Biochemist: The target is hydrogenase maturation factor HypA from Alteribacter: MHEWGLMQEIIRIVSEEAALSGIVEVTEIEIIAGEWCNVLPDALALAFDCIREEIRSGVITKSTVLVLRIEPALAKCRQCGHTFTPDYRLALCPSCGLAVAALISGETFRVNSFEGRDFNEN

The starting nanobody, numbered sequentially along its chain, is: QVQLQESGGGLVQAGGSLRLSCAASGGTSSIAAMGWFRQAPGKEREFVAASVRNSDRLYYADSVRGRFTISRDNAKNTVYLEMNSLKPEDTAVYYCAASEKFTNRIYDPSRWEFWGQGTQVTVSS

Computed backbone of the complex, before any changes:
């Protein structure tokens, strides 16, 4: 599953960054996913839940939370400047009818942030 | 509750140096990160530098890299900011900040829970 491989890669990258910062537990991972980024949000969340349940060591724990934020798709007509919600990936401008609009949002896919803590044994 | 007290601010000529100190008290065993922000008149509070307790990594804003050095004395729960080659643009109120957790968005003031009252640094030309 496409989302499974993406989530494995996200967890690997976050775990490497967390280790470099001395973090022993990641408490939250925040991902931004655009409506048009070719990622199914429910499948991504399911992949996270499954991988989290299988982790027995490392910085991702059963308490780690995924926060998934959906970026809405918006387009802007290059000719008249009208901003609109595009219908499918064909971005016809509803004001002038030309197919010269460009997406200005909706294609993002990234780890926006993560949070973690060190467990001080003191 | 964690409390932070800054010291070491003042007036200095361009090209000069200052050392800021920030002592933490009250519940300090939970502090994962300490750092410095600054706010010039009419501007938003901006990140300067940070130190994370269990890592040798030090974080600096690009505008201060190479001129400022952050260090931390874990035994005293104190963080220092050595400021060298000061410029008039460095004029601001400098705030100490602390957090009980790490975030990779360390530059974002909203991710820090505890704040000092600030100390004024003025760099004259």
């Amino acid at each position: 599953m496409h989302e499974w491989g993406l989530m494995q890669e996200i967890i690997r990258i976050v775990s490497e960054e967390a280790a470099l910062s001395g973090i022993v537990e990641v408490t939250e991972i925040e991902i931004i996913a655009g409506e048009w980024c070719n990622v199914l949000p429910d499948a991504l969340a399911l992949a996270f839940d499954c991988i989290r349940e299988e982790i027995r060591s490392g910085v991702i724990t059963k308490s780690t939370v995924l926060v998934l934020r959906i970026e809405p798709a918006l387009a802007k007509c290059r000719q008249c400047g009208h901003t609109f919600t595009p219908d499918y990936r064909l971005a016809l401008c509803p004001s002038c009818g030309l197919a010269v609009a460009a997406l200005i949002s909706g294609e993002t896919f990234r780890v926006n942030s993560f949070e973690g803590r060190d467990f001080n044994e003191n | 509750q964690v409390q932070l007290q800054e010291s070491g601010g003042g007036l200095v000529q361009a090209g000069g140096s200052l050392r800021l100190s920030c002592a933490a008290s009250g519940g300090t065993s939970s502090i994962a990160a300490m750092g410095w922000f600054r706010q010039a008149p009419g501007k938003e509070r901006e990140f300067v530098a940070a130190s994370v307790r269990n890592s040798d990594r030090l974080y600096y804003a690009d505008s201060v890299r190479g001129r400022f050095t952050i260090s931390r004395d874990n035994a005293k729960n104190t963080v220092y900011l050595e400021m060298n080659s000061l410029k008039p643009e460095d004029t601001a109120v400098y705030y100490c900040a602390a957090s009980e957790k790490f975030t990779n968005r360390i530059y974002d003031p909203s991710r820090w829970e505890f704040w000092g009252q600030g100390t004024q640094v003025t760099v004259s030309s």

Structural biologist: Every structure and binding effect we discuss is a computed prediction, not a measurement.

Biochemist: What does T103->K, in the binder's CDR3, do in round 1?

Structural biologist: It is predicted to diminish binding, so the starting design remains the running best. T103 hydrogen-bonds to the backbone of target F114. With lysine, the model cannot place the binder reliably, perhaps because a long, charged side chain cannot stand in for a short hydroxyl-bearing one.

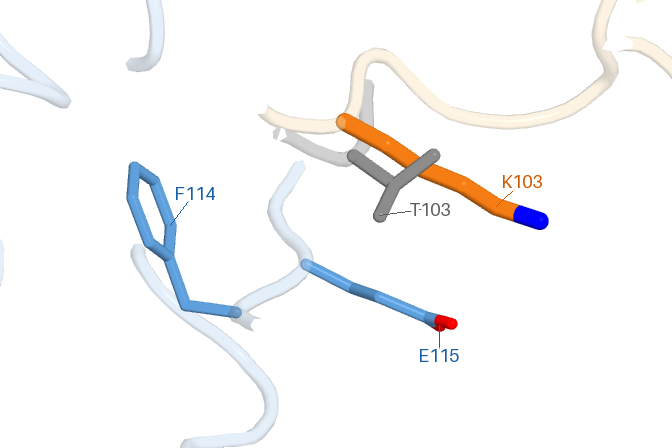
T103->K beside target F114 and E115, with the old side chain gray, the new one orange and target residues blue. Each close-up shows one of several predicted models, with close polar atoms joined by dashes; a bond that most other predictions lack is treated as absent in the text.

Biochemist: Round 2 tries Y59->Q in CDR2. How does it fare?

Structural biologist: It comes out behind in the prediction. Y59 hydrogen-bonds to target S21, on a helix, while the variant has no dependable pose. Glutamine can also form hydrogen bonds, but may lack the ring's reach and rigidity.

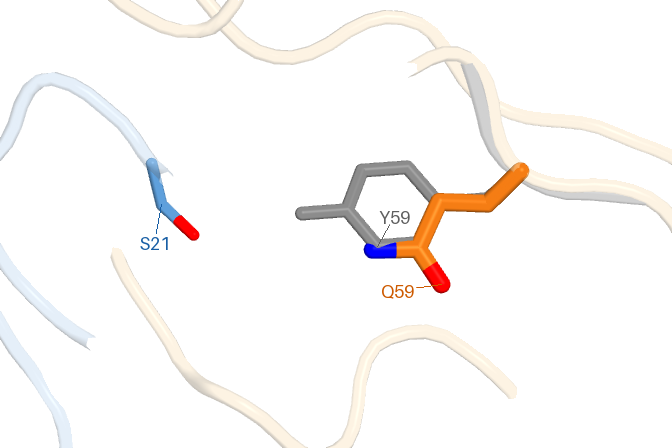
Y59->Q laid onto the earlier design's pose, with target S21.

Biochemist: And Y59->G in round 3?

Structural biologist: That is also expected to hurt, so tyrosine stays. Glycine leaves no side chain to reach target S21, and the binder's placement is again uncertain. Both replacements remove the aromatic ring, so its bulk may matter as well as its hydroxyl.

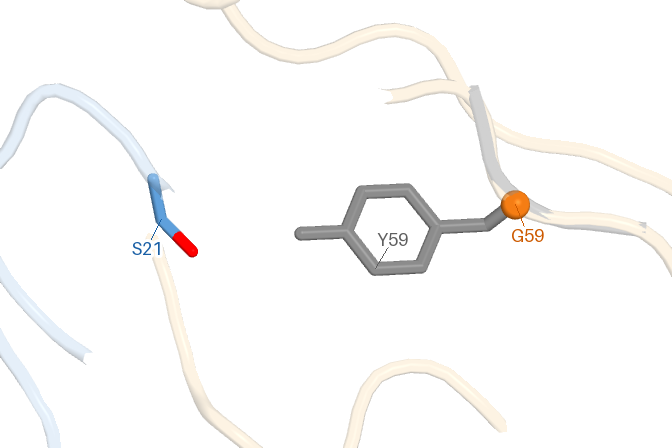
Y59->G superimposed on the earlier design's pose, with target S21.

Biochemist: What about round 4, S55->D in CDR2?

Structural biologist: Predicted binding is reduced, and serine is retained. S55 hydrogen-bonds to the backbone of target L20 and rests against S21. Aspartate yields no trustworthy complex. If the serine donates its bond to a backbone carbonyl, a negative carboxylate would be unable to do the same.

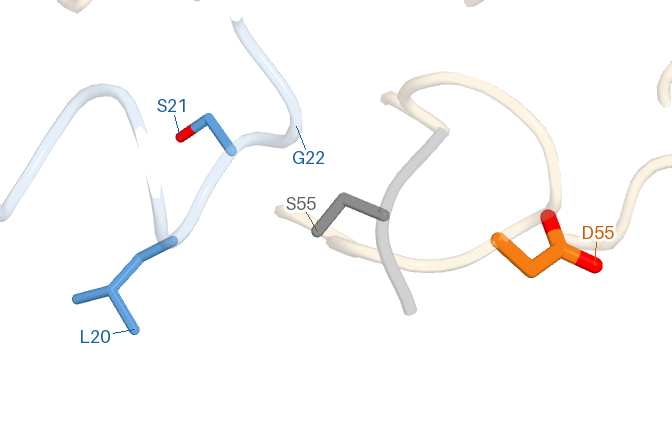
S55->D laid onto the earlier design's pose, with target L20, S21 and G22.

Biochemist: Round 5 changes its neighbor, N54->K. What happens?

Structural biologist: It is predicted to boost binding and becomes the running best. N54 lies against target D118 and hydrogen-bonds to it. K54 keeps that packing and bonds to the D118 backbone. A positive side chain plausibly suits this acidic loop residue. Meanwhile, the bond from binder Y59 to target S21 disappears, suggesting it is not essential.

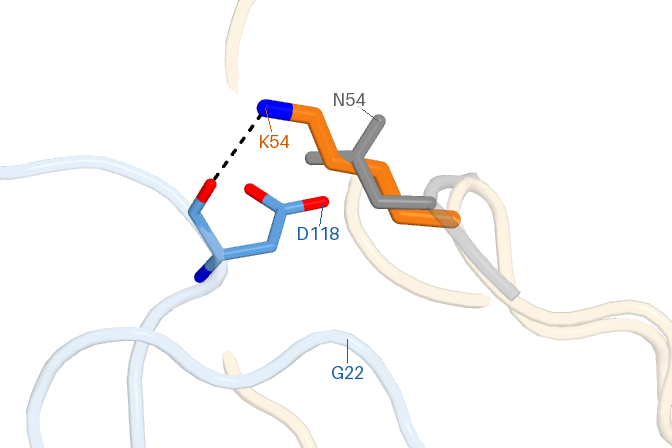
N54->K with target G22 and D118.

Biochemist: How does K54->S compare in round 6?

Structural biologist: It is far less likely to bind, by the model, so K54 stays. The lysine's packing and backbone bond at target D118 give way to an unsettled pose. Serine may be too short to make the contact that both asparagine and lysine manage.

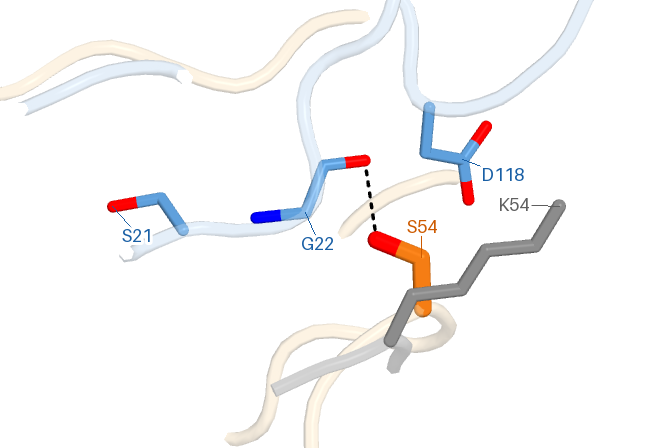
K54->S with target S21, G22 and D118.

Biochemist: Round 7 is F102->E, in CDR3. What is the result?

Structural biologist: Predicted binding is sharply reduced, and the substitution is dropped. F102 nestles against target S21, I23 and F114, while its backbone hydrogen-bonds to that of G116. The glutamate variant has no reliable placement. It likely loses the ring's packing while bringing a charge to a largely hydrophobic patch.

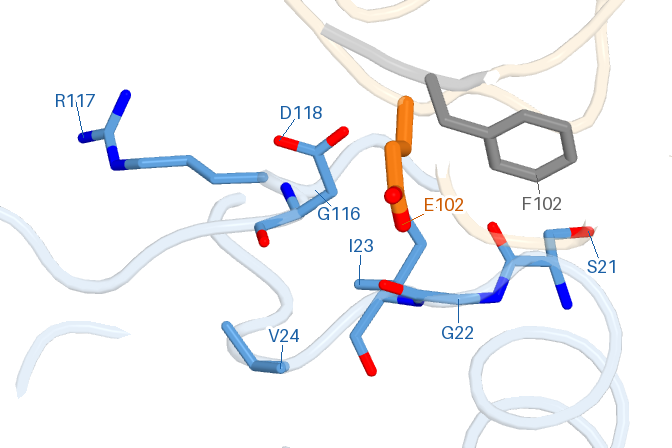
F102->E laid onto the earlier design's pose, with target S21, I23, G116 and nearby residues.

Biochemist: And R57->P, in CDR2, for round 8?

Structural biologist: It comes out far behind in the prediction, so arginine remains. R57 forms a salt bridge with E17 on the target helix, whereas proline gives no convincing complex. Proline removes the charge and also restricts the backbone, and either could be responsible.

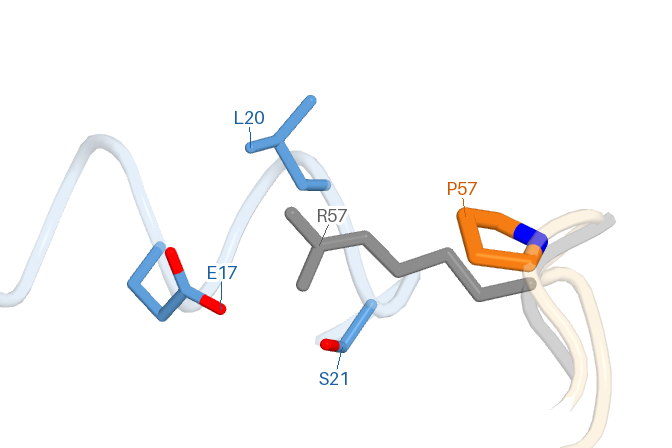
R57->P superimposed on the earlier design's pose, with target E17, L20 and S21.

Biochemist: What does K54->F do in round 9?

Structural biologist: It is expected to hurt a great deal, and lysine is kept. Where K54 engages target D118, phenylalanine leaves the binding arrangement in doubt. Taken with serine, this suggests that the position needs both reach and a polar tip, which asparagine and lysine each offer.

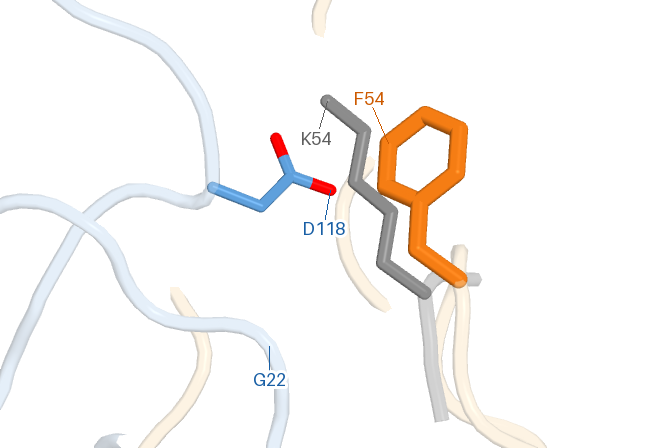
K54->F laid onto the earlier design's pose, with target G22 and D118.

Biochemist: Round 10 brings S30->P, in CDR1. How does it fare?

Structural biologist: Predicted binding is improved, so P30 joins K54 in the running best. Both serine and proline touch F119 in a target loop, but now binder S29 touches it too. Proline may hold CDR1 in a shape that presents both residues to the aromatic ring.

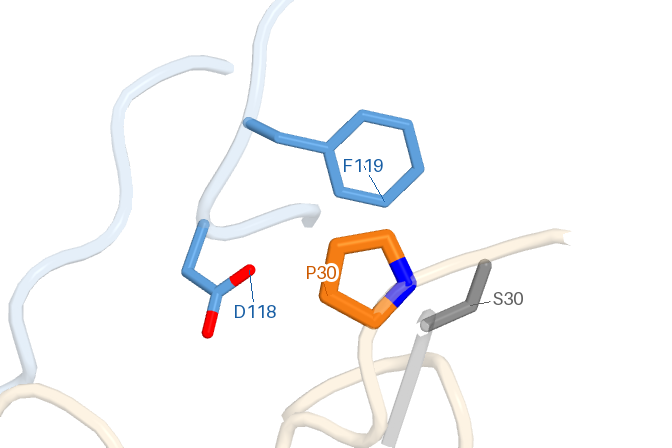
S30->P with target D118 and F119.

Biochemist: What about N104->M, in CDR3, in round 11?

Structural biologist: It is predicted to diminish binding greatly and is not kept. N104 lies along a target strand at S113 and F114. It makes two hydrogen bonds to the F114 backbone, one from its own backbone and one from its side chain. Methionine gives no dependable pose, possibly because it lacks the amide for that second bond.

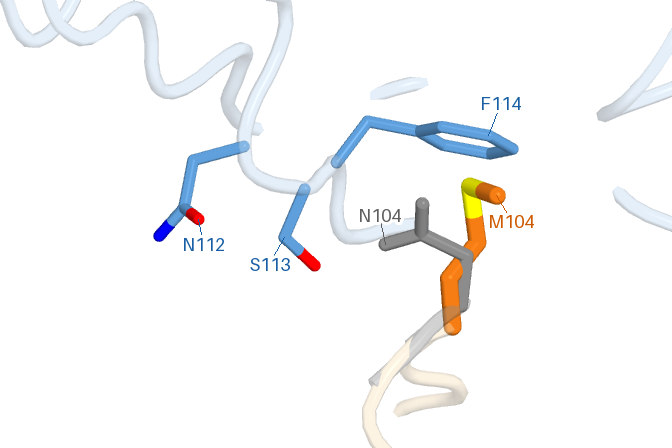
N104->M with target N112, S113 and F114.

Biochemist: And N104->Q in round 12?

Structural biologist: That too falls far behind in the prediction, so N104 stays. Glutamine retains the amide, yet the model cannot settle on a complex. Its extra methylene may carry the amide past the backbone of target F114. Both replacements are longer than asparagine, so exact fit seems important.

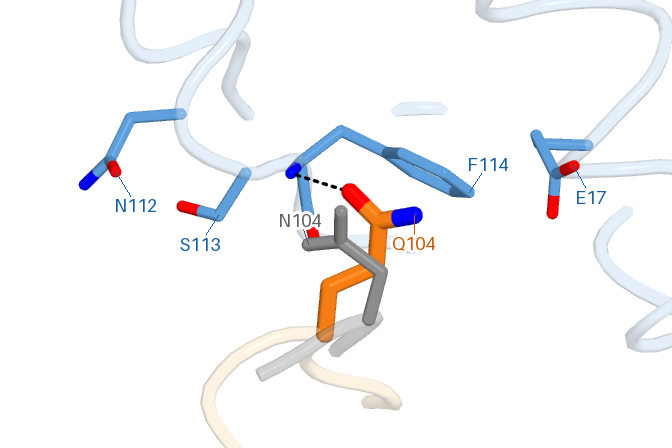
N104->Q with target E17, N112, S113 and F114.

Biochemist: Round 13 tries S29->L in CDR1. What changes?

Structural biologist: Predicted binding is essentially unchanged, and the running best keeps serine. Leucine leans on target F119 as serine does, so the added hydrophobic surface apparently buys little.

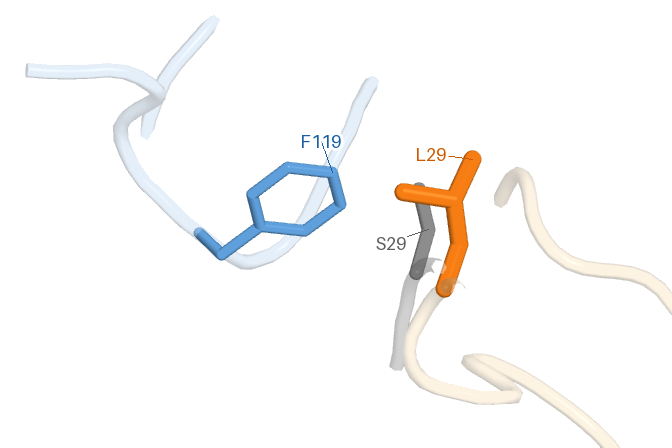
S29->L with target F119.

Biochemist: How about P30->W in round 14?

Structural biologist: The variant is less likely to bind, by the model, so proline stays. Tryptophan still meets target F119, but binder S29 loses its contact there. Binder R111 gains a salt bridge with target E115 that the running best lacks, evidently without compensating. As with serine, this fits the idea that proline's shaping of the loop matters more than size.

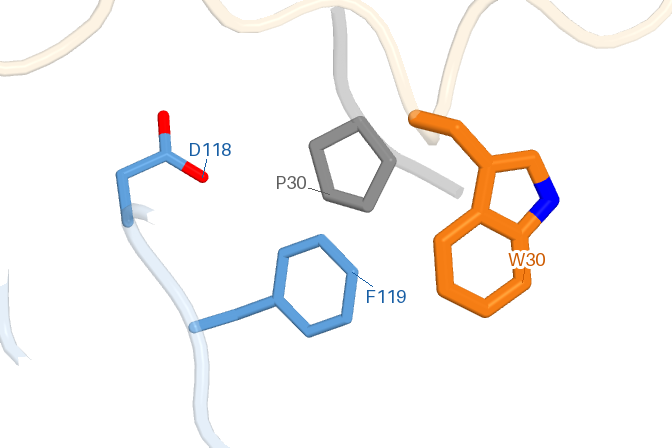
P30->W with target D118 and F119.

Biochemist: Round 15 is A33->L, also in CDR1. What happens?

Structural biologist: It comes out ahead in the prediction and is carried forward. Neither alanine nor leucine touches the target consistently. Elsewhere, binder V52 now rests against target S21, while K54 and T103 lose their hydrogen bonds to the backbones of target D118 and F114, respectively. The larger side chain may shift the neighboring loops, but the contacts do not clearly explain the gain.

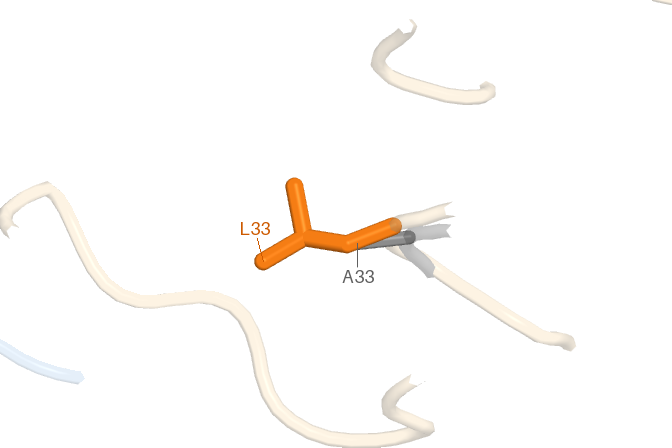
A33->L, with no target residue close enough to be drawn.

Biochemist: Which design is best overall?

Structural biologist: The one carrying S30->P/A33->L/N54->K. It is far ahead of the start in the prediction, and its interface is modelled with confidence. Its sequence is: QVQLQESGGGLVQAGGSLRLSCAASGGTSPIALMGWFRQAPGKEREFVAASVRKSDRLYYADSVRGRFTISRDNAKNTVYLEMNSLKPEDTAVYYCAASEKFTNRIYDPSRWEFWGQGTQVTVSS

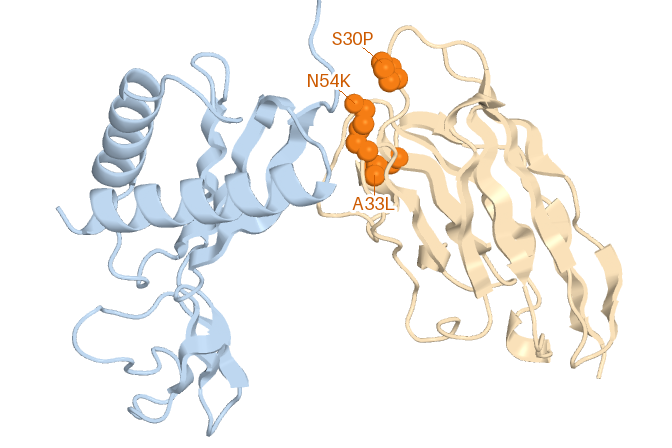
The whole final complex, with the target pale blue, the binder pale orange and the side chains that differ from the start as orange spheres.

Biochemist: So what does this target want from a binder?

Structural biologist: The predictions favor a CDR3 that pairs with the target strand from N112 to G116. Binder F102 supplies an aromatic ring against target S21, I23 and F114, and N104 supplies a short amide for the F114 backbone.

They also favor positive side chains facing the target's acidic residues, notably binder R57 at E17 and K54 beside D118. Binder R53, K101 and R111 form salt bridges with target D118, E115 and E30, respectively, though no substitution tests them. In CDR2, a small hydroxyl at 55 and tyrosine at 59 are preferred over the alternatives tried. In CDR1, the model favors proline at 30 against target F119, and leucine at 33, probably through an indirect effect. Position 29 accepts serine or leucine.

The binder changes to avoid most, by these predictions, are a negative charge at 102, a longer side chain at 104, proline at 57, and a very short or aromatic residue at 54. Lysine at 103, aspartate at 55, glutamine or glycine at 59 and tryptophan at 30 are also expected to hurt.